The target is a helix-turn-helix domain protein from Caldicellulosiruptor. An antibody Fv is modelled against a site formed by several helices and a short connecting loop.

Target sequence: MNILEKLRRERNLSISKVSIKTGLNYNILWQVEKGYRKAYPRMMKALSEFYGVAVNEIFEDDGTPKVVNR

Starting Fv: VH: QVQLVQSGAELKKPGSSVKVSCKASGYTITNYIMNWVKQAPGQGLEWIGRIYARFDSTHYNQDFKDKATLTVDKSTNTAYMELSSLRSEDTAVYYCARQKLFIIEDWGQGTLVTVSS VL: DIQMTQSPSTLSASVGDRVTITCKASENISSFLSWYQQKPGKAPKLLIYGASNLQTGVPSRFSGSGSGTDFTLTISSLQPDDFATYYCGQGFGPPRTFGQGTKVEVK

Numbering is sequential along each chain. All structures and outcomes are model predictions, untested by experiment.

## Variant 1

Heavy-chain Y32T/Y52F/L101Y changes Y32 and L101, which lie against target E57, and Y52, which contacts target A54 and hydrogen-bonds to the V55 backbone. Set against the starting design, its predicted binding is far inferior. No reliable pose emerges to explain the loss.

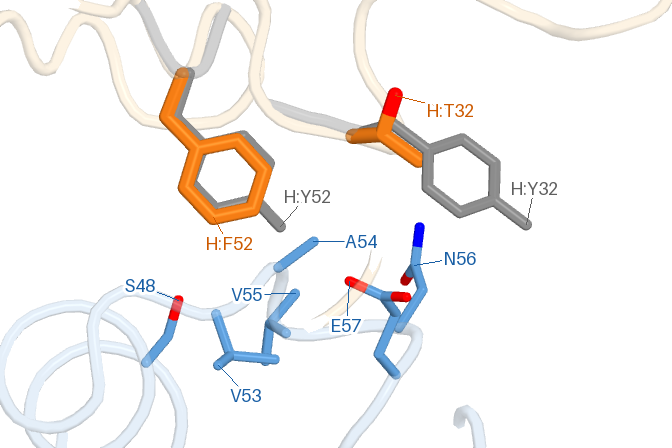
Heavy-chain Y32T/Y52F, overlaid on the earlier pose near target A54, V55 and E57, with old side chains gray, new ones orange and target residues blue. Only one of the repeated predictions is pictured each time, with dashes for its possible hydrogen bonds; the text follows the consensus of the predictions, so the two can differ.

## Variant 2

Heavy-chain R50L replaces a residue grazing target G52, and light-chain F92L one whose backbone hydrogen-bonds to target R11. With the start as baseline, the pair sharply lowers predicted affinity. The pose shifts, neither leucine engages firmly, and heavy-chain F102 loses its packing against target V53. Either original residue may help orient the Fv.

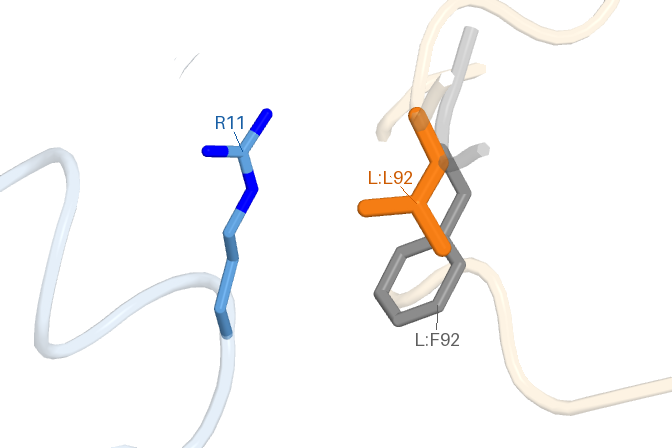
Light-chain F92L beside target R11.

## Variant 3

Heavy-chain F55R/F102L removes rings resting on target K45/V55 and L7/V53, respectively. The model expects greatly diminished binding. The arginine makes only glancing contacts, the leucine keeps only V53, and heavy-chain R54 loses target V55. Reduced nonpolar contact is a likely cause.

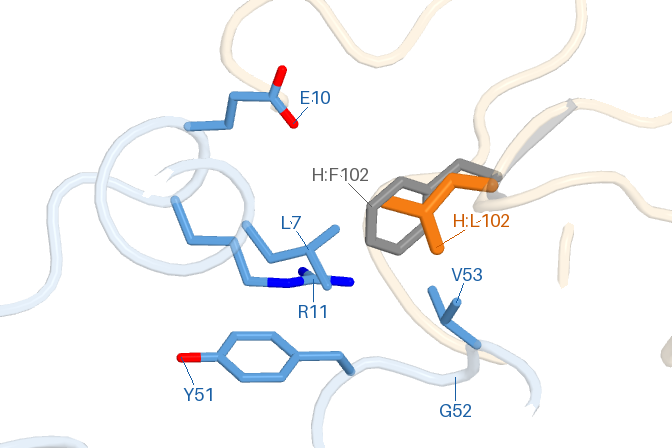
Heavy-chain F102L near target L7 and V53.

## Variant 4

Heavy-chain Q99L replaces a hydrogen-bond partner of the target G52 backbone, and light-chain F32R a ring against target E10 and R11. Together they weaken modelled binding. The hydrogen bond disappears, and the arginine forms a salt bridge with E10 but sits near positive R11, which may offset the attraction.

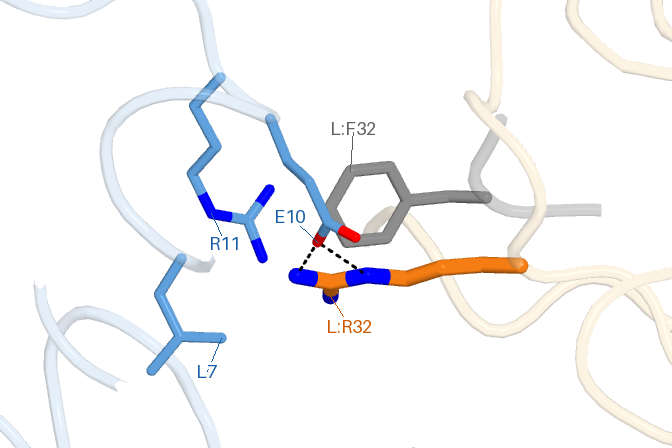
Light-chain F32R near target E10 and R11.

## Variant 5

Light-chain Y49P/G91R/F92Y alters a framework residue without steady target contact, a glycine brushing target R11, and R11's backbone hydrogen-bond partner. In the model, this looks like a large step backward. None of the new residues holds the target, perhaps because proline or arginine distorts the light chain locally.

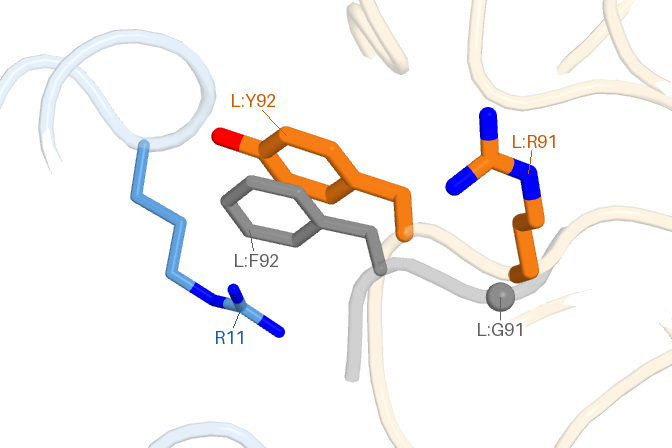
Light-chain G91R/F92Y with target R11.

## Variant 6

Heavy-chain S57G/L101N changes a serine hydrogen-bonded to target E49 and a leucine holding target E57 through side chain and backbone. Compared with the start, computed binding is much poorer. The pose is too uncertain to reveal why.

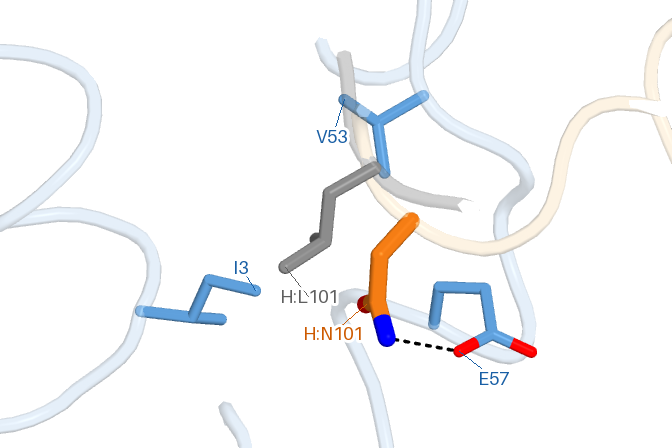
Heavy-chain L101N with target I3, V53 and E57.

## Variant 7

Heavy-chain R54Y/S57T replaces an arginine that contacts target V55 and hydrogen-bonds to N56, plus the serine bonded to target E49. Relative to the start, it raises predicted affinity and becomes the best design so far. Both hydrogen bonds go, while tyrosine retains the V55 contact. A ring may suit that nonpolar surface better, though neither mutation is isolated.

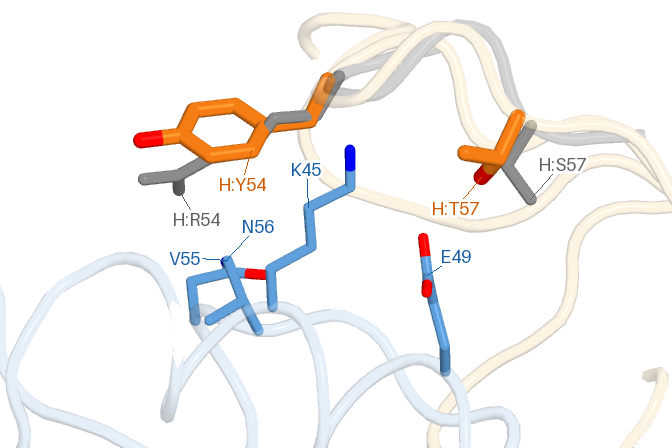
Heavy-chain R54Y/S57T near target E49, V55 and N56.

## Variant 8

Heavy-chain Y52L/F102V accompanies light-chain G91W. The tyrosine holds target A54 and V55, the phenylalanine now only skims target E10 and V53, and the glycine grazes target R11. Expected binding is greatly diminished from variant 7. Leucine loses the tyrosine's contacts, and light-chain hydrogen bonds to target E10 and R11 vanish, possibly because tryptophan crowds that edge.

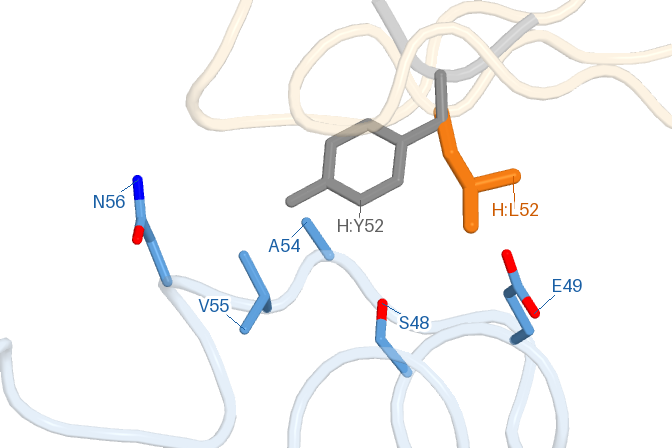
Heavy-chain Y52L near target S48, E49, A54 and V55.

## Variant 9

Heavy-chain I33F/F55V changes an isoleucine on target V53 and the ring spanning target K45 and V55. It markedly weakens predicted binding. The new phenylalanine covers target G52–A54, but the valine reaches only K45, suggesting that the lost ring outweighs the added contacts.

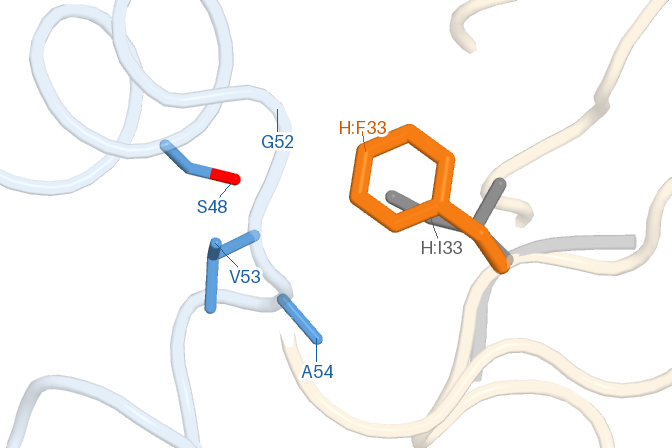
Heavy-chain I33F beside target G52, V53 and A54.

## Variant 10

Heavy-chain L101I and light-chain F92Y alter residues whose backbones hydrogen-bond to target E57 and R11, respectively. The prediction looks like a step backward. Both bonds persist and the side chains add packing against target V53 and R11, so the contacts do not explain the decline.

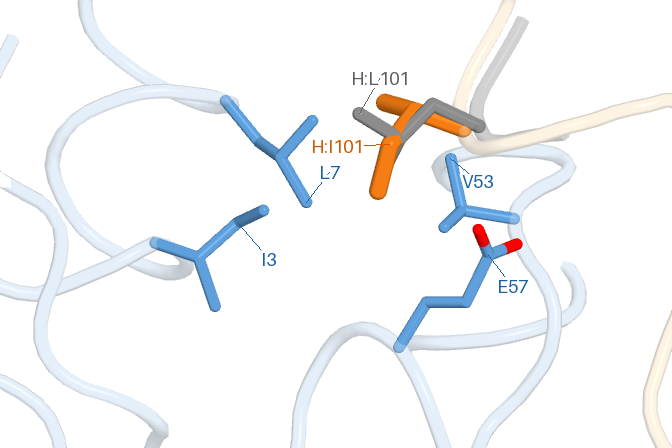
Heavy-chain L101I near target V53 and E57.

## Variant 11

Heavy-chain I33Y/L101W and light-chain S30Y enlarge residues touching target V53, E57 and the E10 backbone, respectively. Against variant 7, modelled binding is far inferior. Tryptophan extends to target I3 and L7, but light-chain Y30 meets target N12, and hydrogen bonds to target E10 and R11 are lost. The added bulk may seat poorly.

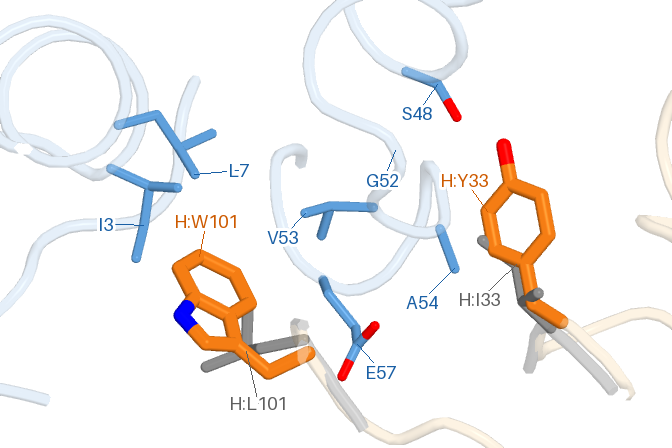
Heavy-chain I33Y/L101W near target I3, L7, V53 and E57.

## Variant 12

Heavy-chain F55Y/F102S modifies the ring on target K45 and V55 and removes the one skimming target E10 and V53. With variant 7 as baseline, predicted affinity rises, and both mutations are carried forward. Tyrosine preserves the packing, while serine hydrogen-bonds to target R11 as light-chain F92 releases it. A small polar residue plausibly suits that charged neighbour better than a loosely seated ring.

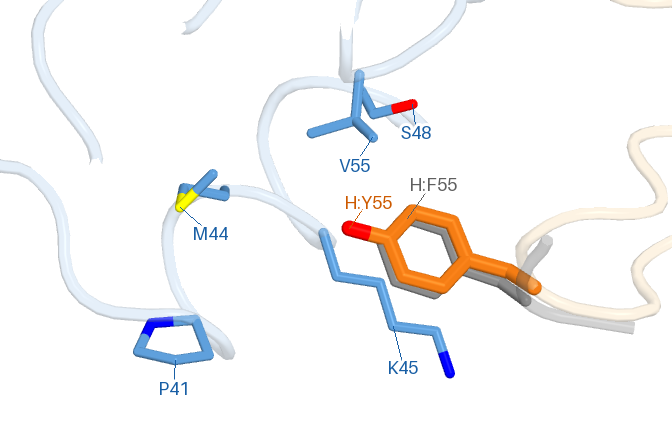
Heavy-chain F55Y near target K45 and V55.

## Variant 13

Heavy-chain Y55W/T57H enlarges the ring on target K45 and V55 and a threonine in faint contact with target E49. The model expects greatly diminished binding relative to variant 12. Packing extends to target S48 and E49, yet heavy-chain S102 loses its bond to target R11, suggesting that bulk here unsettles the other edge.

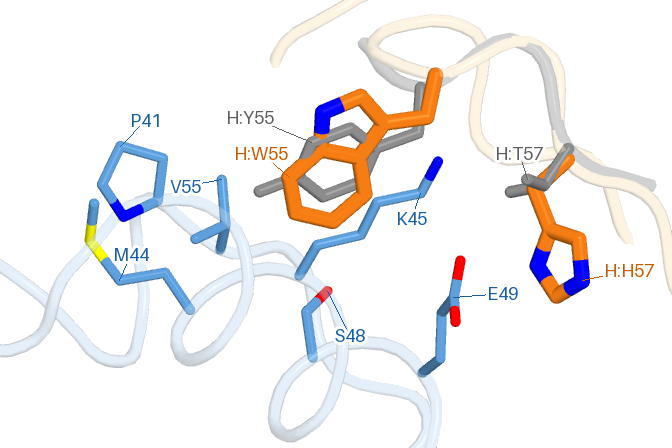
Heavy-chain Y55W/T57H near target K45, S48, E49 and V55.

## Variant 14

Heavy-chain K100G/S102G strips side chains that graze target E57 and hydrogen-bond to target R11, respectively. This substantially weakens computed binding. The R11 bond is gone, and the glycines may also make CDR-H3 too flexible.

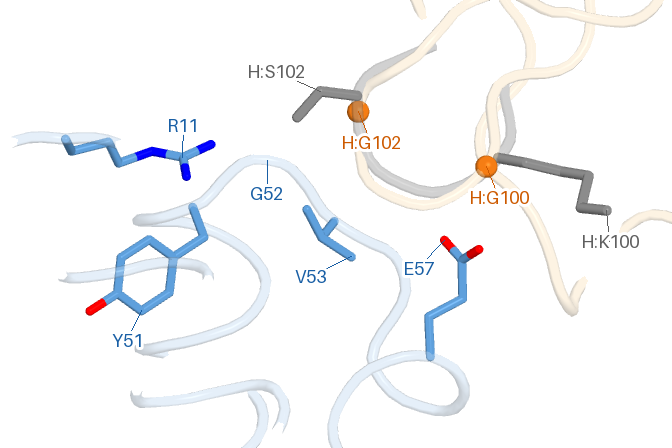
Heavy-chain K100G/S102G with target R11, V53 and E57.

## Variant 15

Heavy-chain I33F/Y52S changes the residues on target V53 and A54/V55, while light-chain G93D alters one without stable target contact. This looks like a predicted improvement over variant 12, and all three mutations are kept. Phenylalanine covers target G52–A54, while serine and aspartate make no lasting contact. Heavy-chain N31 and Y54 engage target N56, and heavy-chain Y55 hydrogen-bonds to the target K45 backbone. The serine may make room for the neighbouring rings.

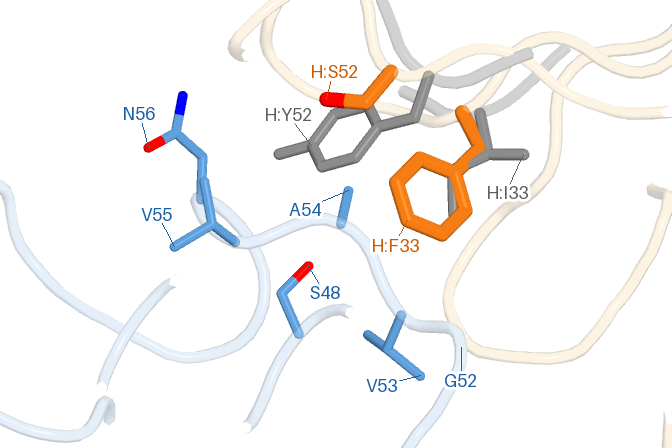
Heavy-chain I33F/Y52S near target G52–N56.

## Variant 16

Heavy-chain L101I and light-chain S30R change residues holding target E57 and the E10 backbone, respectively. Set against variant 15, predicted binding is about the same, and neither is kept. Isoleucine adds target V53, while arginine trades the hydrogen bond for contact with target N12; these effects may be small or may cancel.

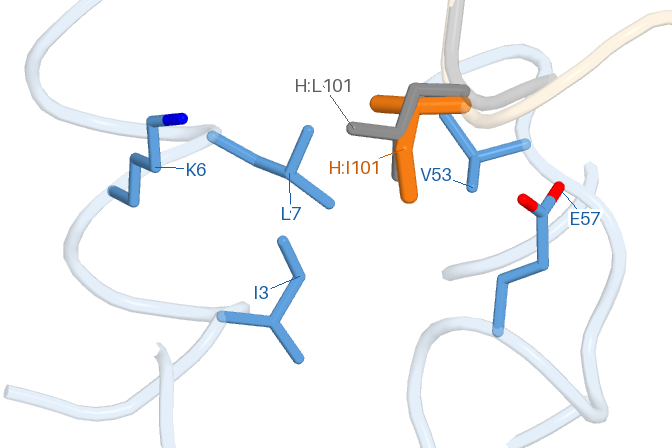
Heavy-chain L101I near target L7, V53 and E57.

## Variant 17

Heavy-chain N31S/K100R replaces an asparagine hydrogen-bonded to target N56 and a lysine brushing target E57. Predicted affinity stays near the variant 15 baseline, and neither is kept. Both new residues touch the target only lightly, suggesting that the N56 bond is dispensable.

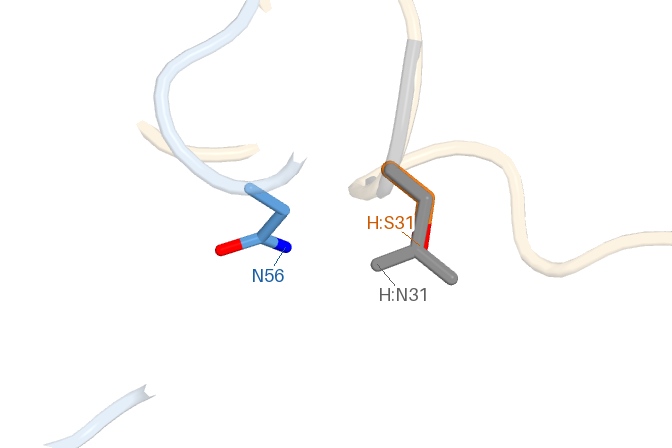
Heavy-chain N31S beside target N56.

## Resulting design

Variant 15 is the overall best, with predicted binding far better than the start. It carries heavy-chain I33F/Y52S/R54Y/F55Y/S57T/F102S and light-chain G93D.

Final Fv: VH: QVQLVQSGAELKKPGSSVKVSCKASGYTITNYFMNWVKQAPGQGLEWIGRISAYYDTTHYNQDFKDKATLTVDKSTNTAYMELSSLRSEDTAVYYCARQKLSIIEDWGQGTLVTVSS VL: DIQMTQSPSTLSASVGDRVTITCKASENISSFLSWYQQKPGKAPKLLIYGASNLQTGVPSRFSGSGSGTDFTLTISSLQPDDFATYYCGQGFDPPRTFGQGTKVEVK

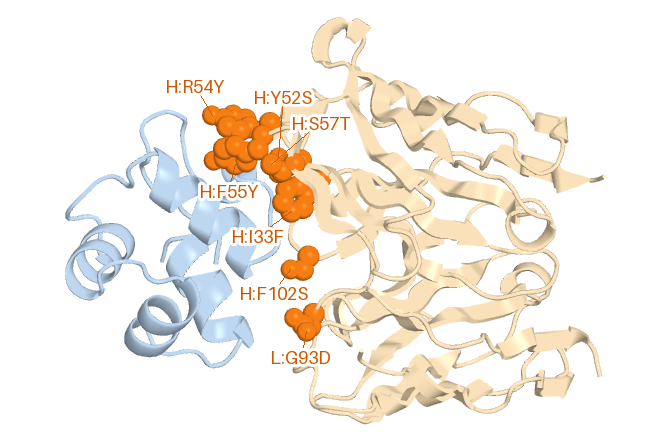
The final complex, with the target pale blue, the binder pale orange and mutated side chains as orange spheres.

The predictions favor aromatic cover of the target's G52–N56 stretch and nearby K45: phenylalanine at heavy-chain 33, paired with a small residue at 52, and tyrosines at 54 and 55. Polar anchors surround it, with heavy-chain Q99 bonding to the target G52 backbone and heavy-chain S102 to target R11. Heavy-chain Y32 and L101 hold target E57, while light-chain F32 lies across target E10 and R11. The hydrogen bonds from heavy-chain N31 and light-chain S30 appear replaceable.

The predictions disfavor variants that remove or greatly enlarge the ring at heavy-chain 55, put glycines into CDR-H3, add bulk at light-chain 91, place arginine at light-chain 32, or make heavy-chain 101 aromatic or polar. Because every variant combines mutations, these positional preferences remain inferences. Extra contact alone does not reliably improve predicted binding, particularly when hydrogen bonding to target R11 is lost.